Shaping an antibody against dihydroneopterin aldolase

How can an antibody grip a protein surface where greasy side chains lie among acids and bases? Covering nonpolar groups is favorable, but covering a charge costs energy unless a partner replaces the lost water. This is the problem posed by a largely helical site on dihydroneopterin aldolase from Rhodospirillales. Every structure and binding outcome here is a computer prediction, with nothing measured in an experiment.

The target sequence is: MRIMDQKIILQRMVVDCQIGIHPHEKAGPQAITVDVTLGLSASLAAQNDDILTTVDYDQVWNGVHELVKARPYNLQETLCAAIAELCLALDNVDQVWVRTGKPDIYPDCESISYQLHALADAAAGS

The starting antibody Fv is: VH: EVKLVESGGGLVKPGGSLKLSCAASGFSSIIYSISWVRQTADKRLEWVASIDLSLITDYSGSVKGRFTISRDIARNILYLQMSSLRSEDTAMYYCARLMVYDPDDQHWGQGTLVTVSS VL: DVVVTQTPLSLPVSLGDQASISCRSSEVHLDIDGDSVLEWYLQKPGQSPKLLIYKASNRFPGVPDRFSGSGSGTDFTLKISRVEAEDLGVYYCFDNYYSSPKFGGGTKLEIK

HC and LC mark the antibody's heavy and light chains, each numbered sequentially. Each design is made from, and compared with, the best so far, called the working design. At first this is the starting Fv, which cannot be placed reliably on the target.

What does LC Ile32→Asp do? This CDR-L1 isoleucine has no dependable contacts to begin with. Predicted binding is reduced, and the swap is dropped. An acid replaces a greasy side chain, but the placement stays too uncertain to show why that matters.

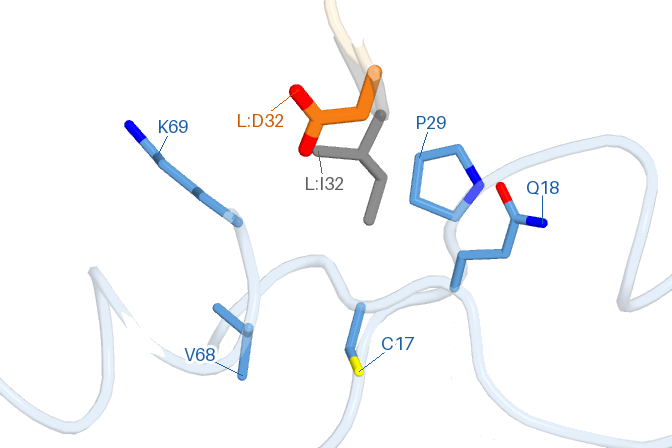
LC Ile32→Asp with target Cys17, Pro29 and Lys69, where the old side chain is gray, the new one orange and the target blue. Dashes in these pictures mark polar contacts in a single prediction; some don't hold up in repeat predictions, and the text doesn't count them.

How does HC Asp52→Asn fare in CDR-H2? No partner can be assigned to the aspartate. The swap reduces predicted binding and is set aside. Asparagine keeps the shape and removes the charge, yet the Fv remains unsettled.

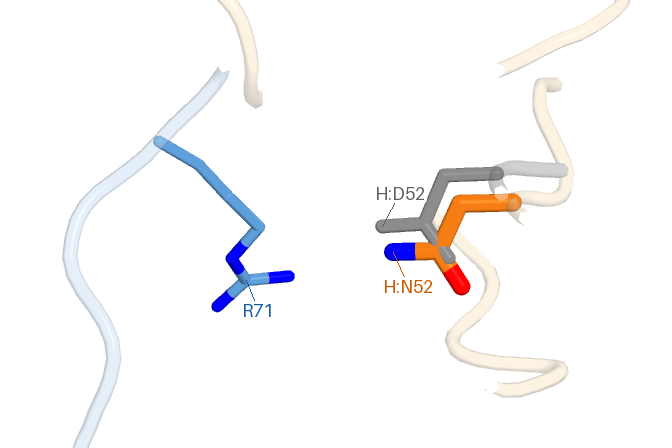
HC Asp52→Asn with target Arg71.

What about HC Ser28→Asn + HC Ile56→Arg? These residues, in CDR-H1 and CDR-H2, have no established contacts. Predicted binding is reduced, so neither swap stays. With no reliable pose, the effects of the larger polar group and the new positive charge cannot be separated.

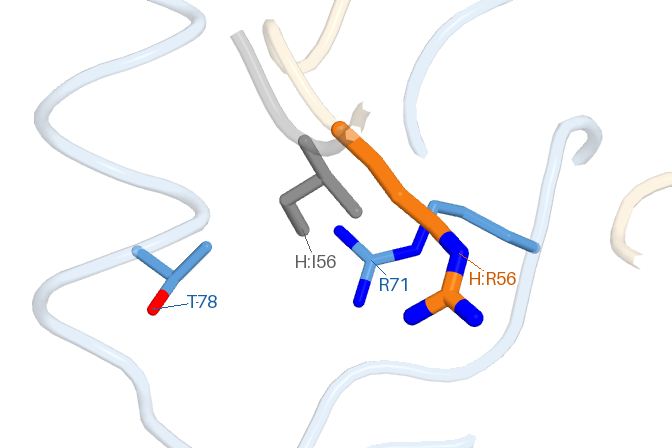
HC Ile56→Arg with target Arg71 and Thr78.

What happens with HC Asp52→Gln? The aspartate's partners are still unknown. This design has reduced predicted binding and is discarded. Glutamine reaches farther than asparagine, but neither neutral amide settles the complex.

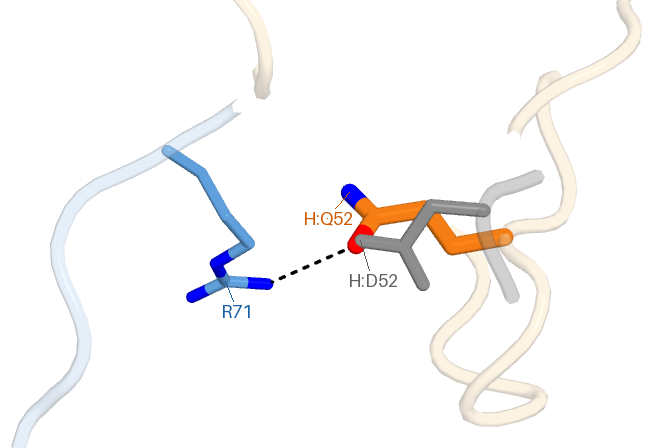
HC Asp52→Gln with target Arg71.

How does HC Leu53→Met + HC Tyr101→Arg compare? Neither the CDR-H2 leucine nor the CDR-H3 tyrosine has a known contact. Together the swaps reduce predicted binding, and both are dropped. One adds flexibility and the other trades a ring for a charge, but no trustworthy interface shows which matters.

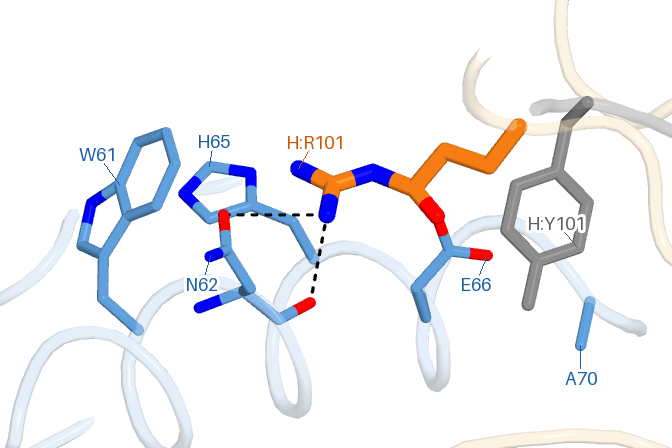
HC Tyr101→Arg with target Trp61, His65 and Glu66.

What comes of HC Ser29→Gly + HC Leu53→Phe? The old residues, in CDR-H1 and CDR-H2, have no defined partners. Predicted binding is reduced and the working design stands. A looser backbone or a bulkier side chain could be responsible, though the pose is too doubtful to tell.

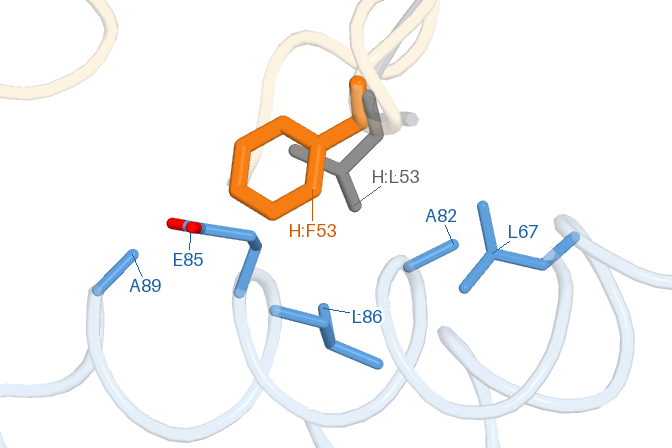
HC Leu53→Phe with target Leu67, Glu85 and Leu86.

What is the effect of HC Ser28→Leu? This small polar residue has no assignable contact. Leucine reduces predicted binding and is not kept. The added nonpolar surface finds no dependable partner.

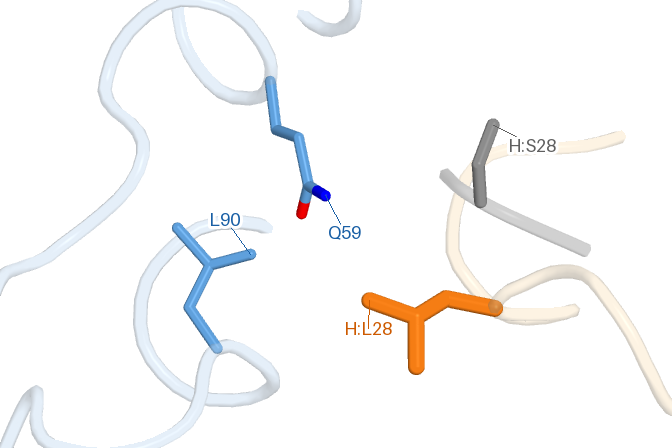
HC Ser28→Leu with target Gln59 and Leu90, the old binder laid onto the new pose.

And LC Ile32→Met + LC Tyr98→Leu? What these CDR-L1 and CDR-L3 residues touch is unresolved. The pair is left behind, with predicted binding reduced. Both replacements are nonpolar, but the Fv still lacks a firm position and the cause is unclear.

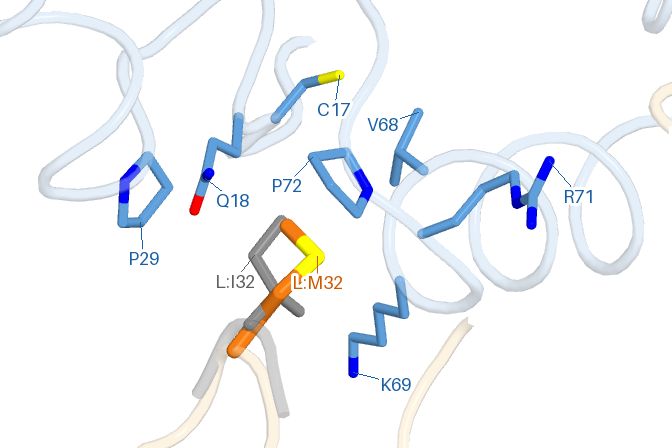
LC Ile32→Met with target Cys17, Pro29 and Lys69.

How does HC Ser28→Asp turn out? The serine again has no known partner. Predicted binding is reduced, the pose stays uncertain, and serine remains. No replacement tried here, whether amide, hydrocarbon or acid, has given a better design, and no contact explains why.

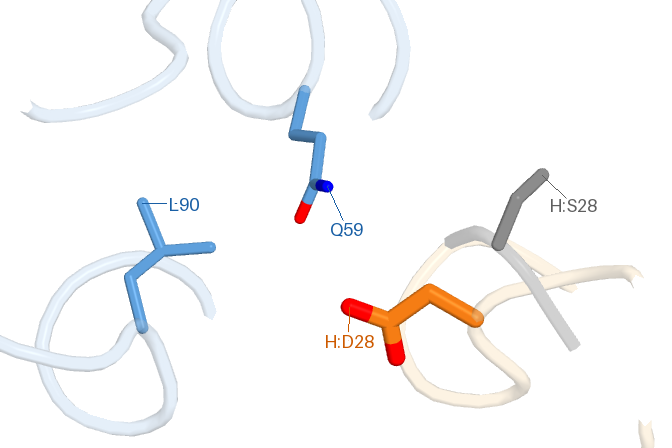
HC Ser28→Asp with target Gln59 and Leu90.

What follows from HC Ile56→Val + LC Tyr98→Leu? Neither original residue has a defined place on the target. These smaller side chains reduce predicted binding and are not carried forward. The complex remains too ill-defined to suggest a reason.

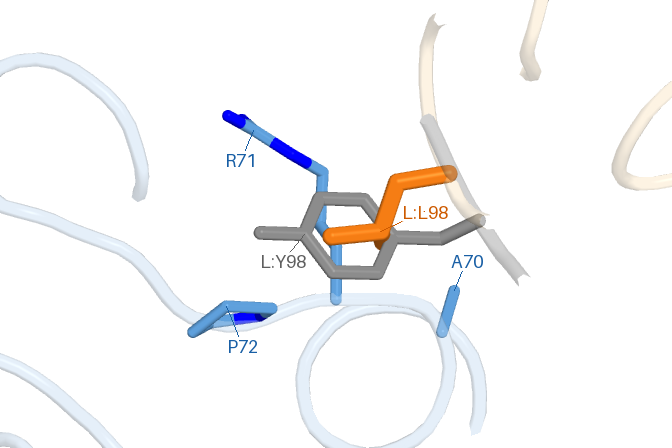
LC Tyr98→Leu with target Ala70, Arg71 and Pro72.

Where does HC Ile30→Leu + HC Asp52→Ser lead? Contacts are undetermined for both positions, in CDR-H1 and CDR-H2. Predicted binding is reduced, and both revert. Without a dependable pose, neither the shifted branch nor the smaller, uncharged group can be singled out.

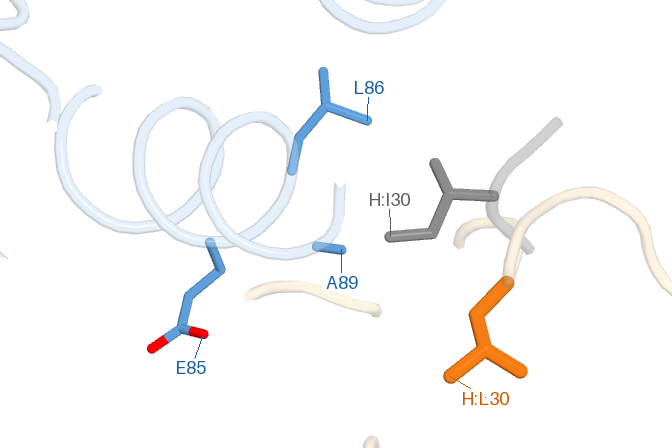
HC Ile30→Leu with target Glu85, Leu86 and Ala89.

What does HC Tyr32→Ile + LC Tyr98→Phe do? These tyrosines, in CDR-H1 and CDR-L3, have no established contacts. Predicted binding is greatly improved, and this becomes the working design. The Fv now takes a well-defined position, with HC Ile32 against the target's helical Glu66 and Leu67, and LC Phe98 against Arg71 and Pro72 in a target loop.

A compact hydrocarbon may fit the helix better than a bulky phenol, while phenylalanine offers the loop a flat ring with no hydroxyl to bury. Since the swaps arrive together, neither can take the credit alone.

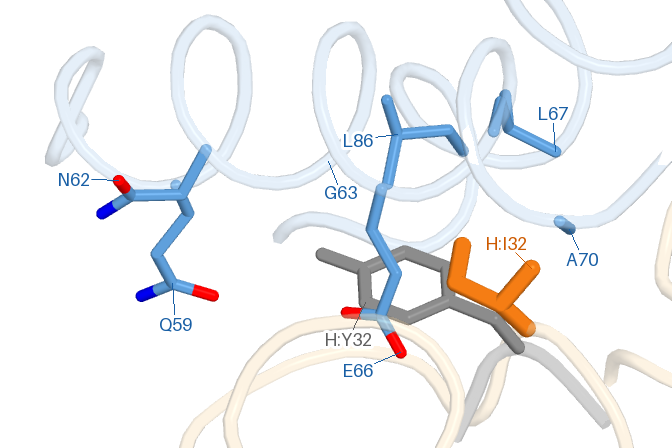
HC Tyr32→Ile with target Gly63, Glu66, Leu67 and Leu86.

What happens with LC Ile32→Val + LC Phe98→Leu? The isoleucine touches target Cys17, Pro29 and Lys69, and the phenylalanine rests on target Arg71 and Pro72. Predicted binding is sharply reduced, so both swaps are dropped. LC Leu98 keeps the same partners, while LC Val32 trades target Cys17 for Asp16.

Elsewhere, HC Asp52 gains nonpolar contact with target Arg71, and framework HC Ile73 loses target Glu85. Like charges also draw together, LC Asp33 near target Asp16 and LC Lys55 near target Lys69. The smaller side chains may let the Fv shift into these repulsions, though either swap could be the cause.

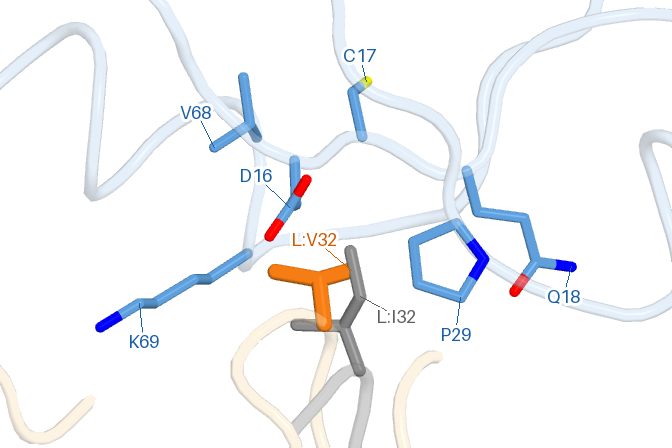
LC Ile32→Val with target Asp16, Cys17, Pro29 and Lys69.

How does HC Ile32→Arg + LC Phe98→Val fare? The isoleucine lies against target Glu66 and Leu67, and the ring against target Arg71 and Pro72. This pair greatly reduces predicted binding and is discarded. The well-defined pose disappears. Arginine could in principle pair with target Glu66, but may be too long and polar beside target Leu67, and valine may be too small to replace the ring. Their shares of the loss are unknown.

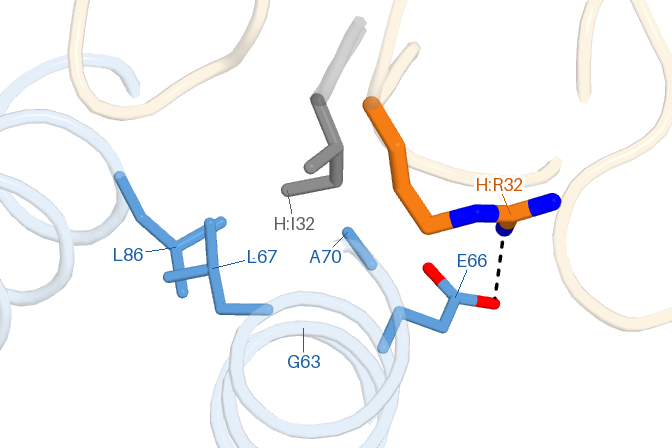
HC Ile32→Arg with target Glu66, Leu67 and Leu86.

What about HC Tyr101→Phe? This CDR-H3 tyrosine leans on target Glu66 and Lys69. Predicted binding is essentially unchanged, and the working design keeps tyrosine. Phenylalanine still touches target Lys69 but no longer Glu66, suggesting that the hydroxyl and that lost contact contribute little.

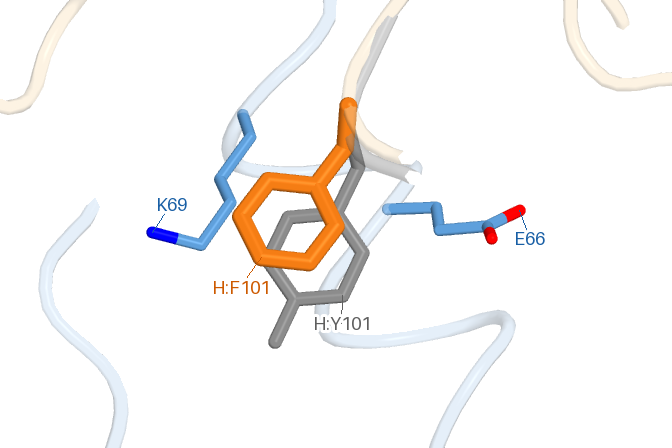
HC Tyr101→Phe with target Glu66 and Lys69.

What comes of HC Asp52→Ile? In the working design, the aspartate forms a salt bridge with target Arg71. Predicted binding is improved, and the swap is kept. Isoleucine now nestles against that same arginine. In CDR-H1, HC Ser29 gains contact with target Gln59, while HC Ile30 makes a backbone hydrogen bond to target Gln59 and touches target Leu90.

Arginine has a hydrocarbon stem, and covering it may be worth more than a salt bridge that must compete with water. The new CDR-H1 contacts may help too. The polar asparagine, glutamine and serine tried earlier offer little such cover, although they were tested in an Fv with no settled pose, and serine came with another swap.

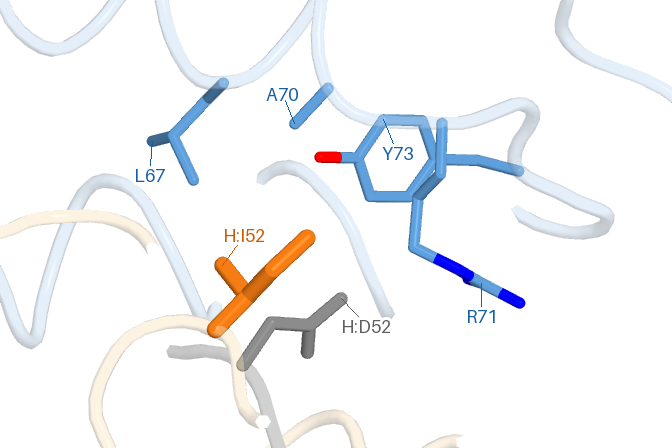
HC Asp52→Ile with target Leu67, Arg71 and Tyr73.

Which design is best overall? It is the one carrying HC Tyr32→Ile + HC Asp52→Ile + LC Tyr98→Phe. Its modelled interface is well defined, and its predicted binding is greatly improved over the start.

Its sequence is: VH: EVKLVESGGGLVKPGGSLKLSCAASGFSSIIISISWVRQTADKRLEWVASIILSLITDYSGSVKGRFTISRDIARNILYLQMSSLRSEDTAMYYCARLMVYDPDDQHWGQGTLVTVSS VL: DVVVTQTPLSLPVSLGDQASISCRSSEVHLDIDGDSVLEWYLQKPGQSPKLLIYKASNRFPGVPDRFSGSGSGTDFTLKISRVEAEDLGVYYCFDNYFSSPKFGGGTKLEIK

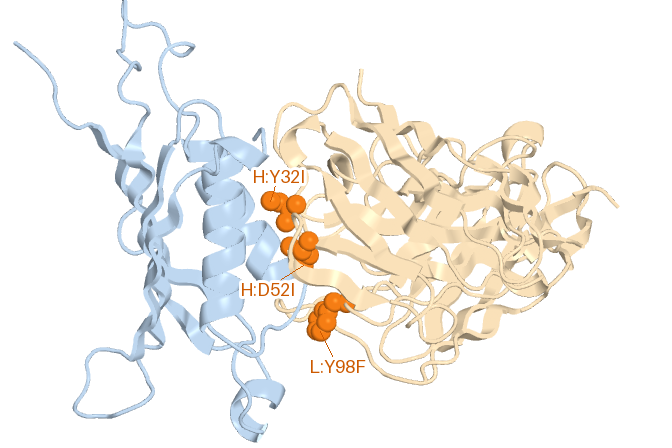
The whole final complex, with the target pale blue, the binder pale orange and the side chains that differ from the start as orange spheres.

What does this target want from a binder? The predictions favor branched nonpolar side chains over its helices, with HC Ile30, HC Ile32 and HC Leu53 covering the patch around target Leu67 and Leu86. Around target Arg71 they favor nonpolar cover from HC Ile52, HC Ile56 and the ring of LC Phe98, which also meets target Pro72. LC Ile32 fills the space by target Cys17 and Pro29, and either tyrosine or phenylalanine serves at HC position 101.

Polar partners complete the modelled interface, though none was tested by a swap. HC Asp58 pairs with target Arg71, HC Arg97 with target Glu66 and LC Asp33 with target Lys69, while HC Ser54 hydrogen bonds to target Glu85. The predictions argue against bringing like charges near target Asp16 and Lys69. On the evidence of paired swaps only, they also disfavor tyrosine or arginine at HC position 32 and smaller side chains at LC positions 32 and 98.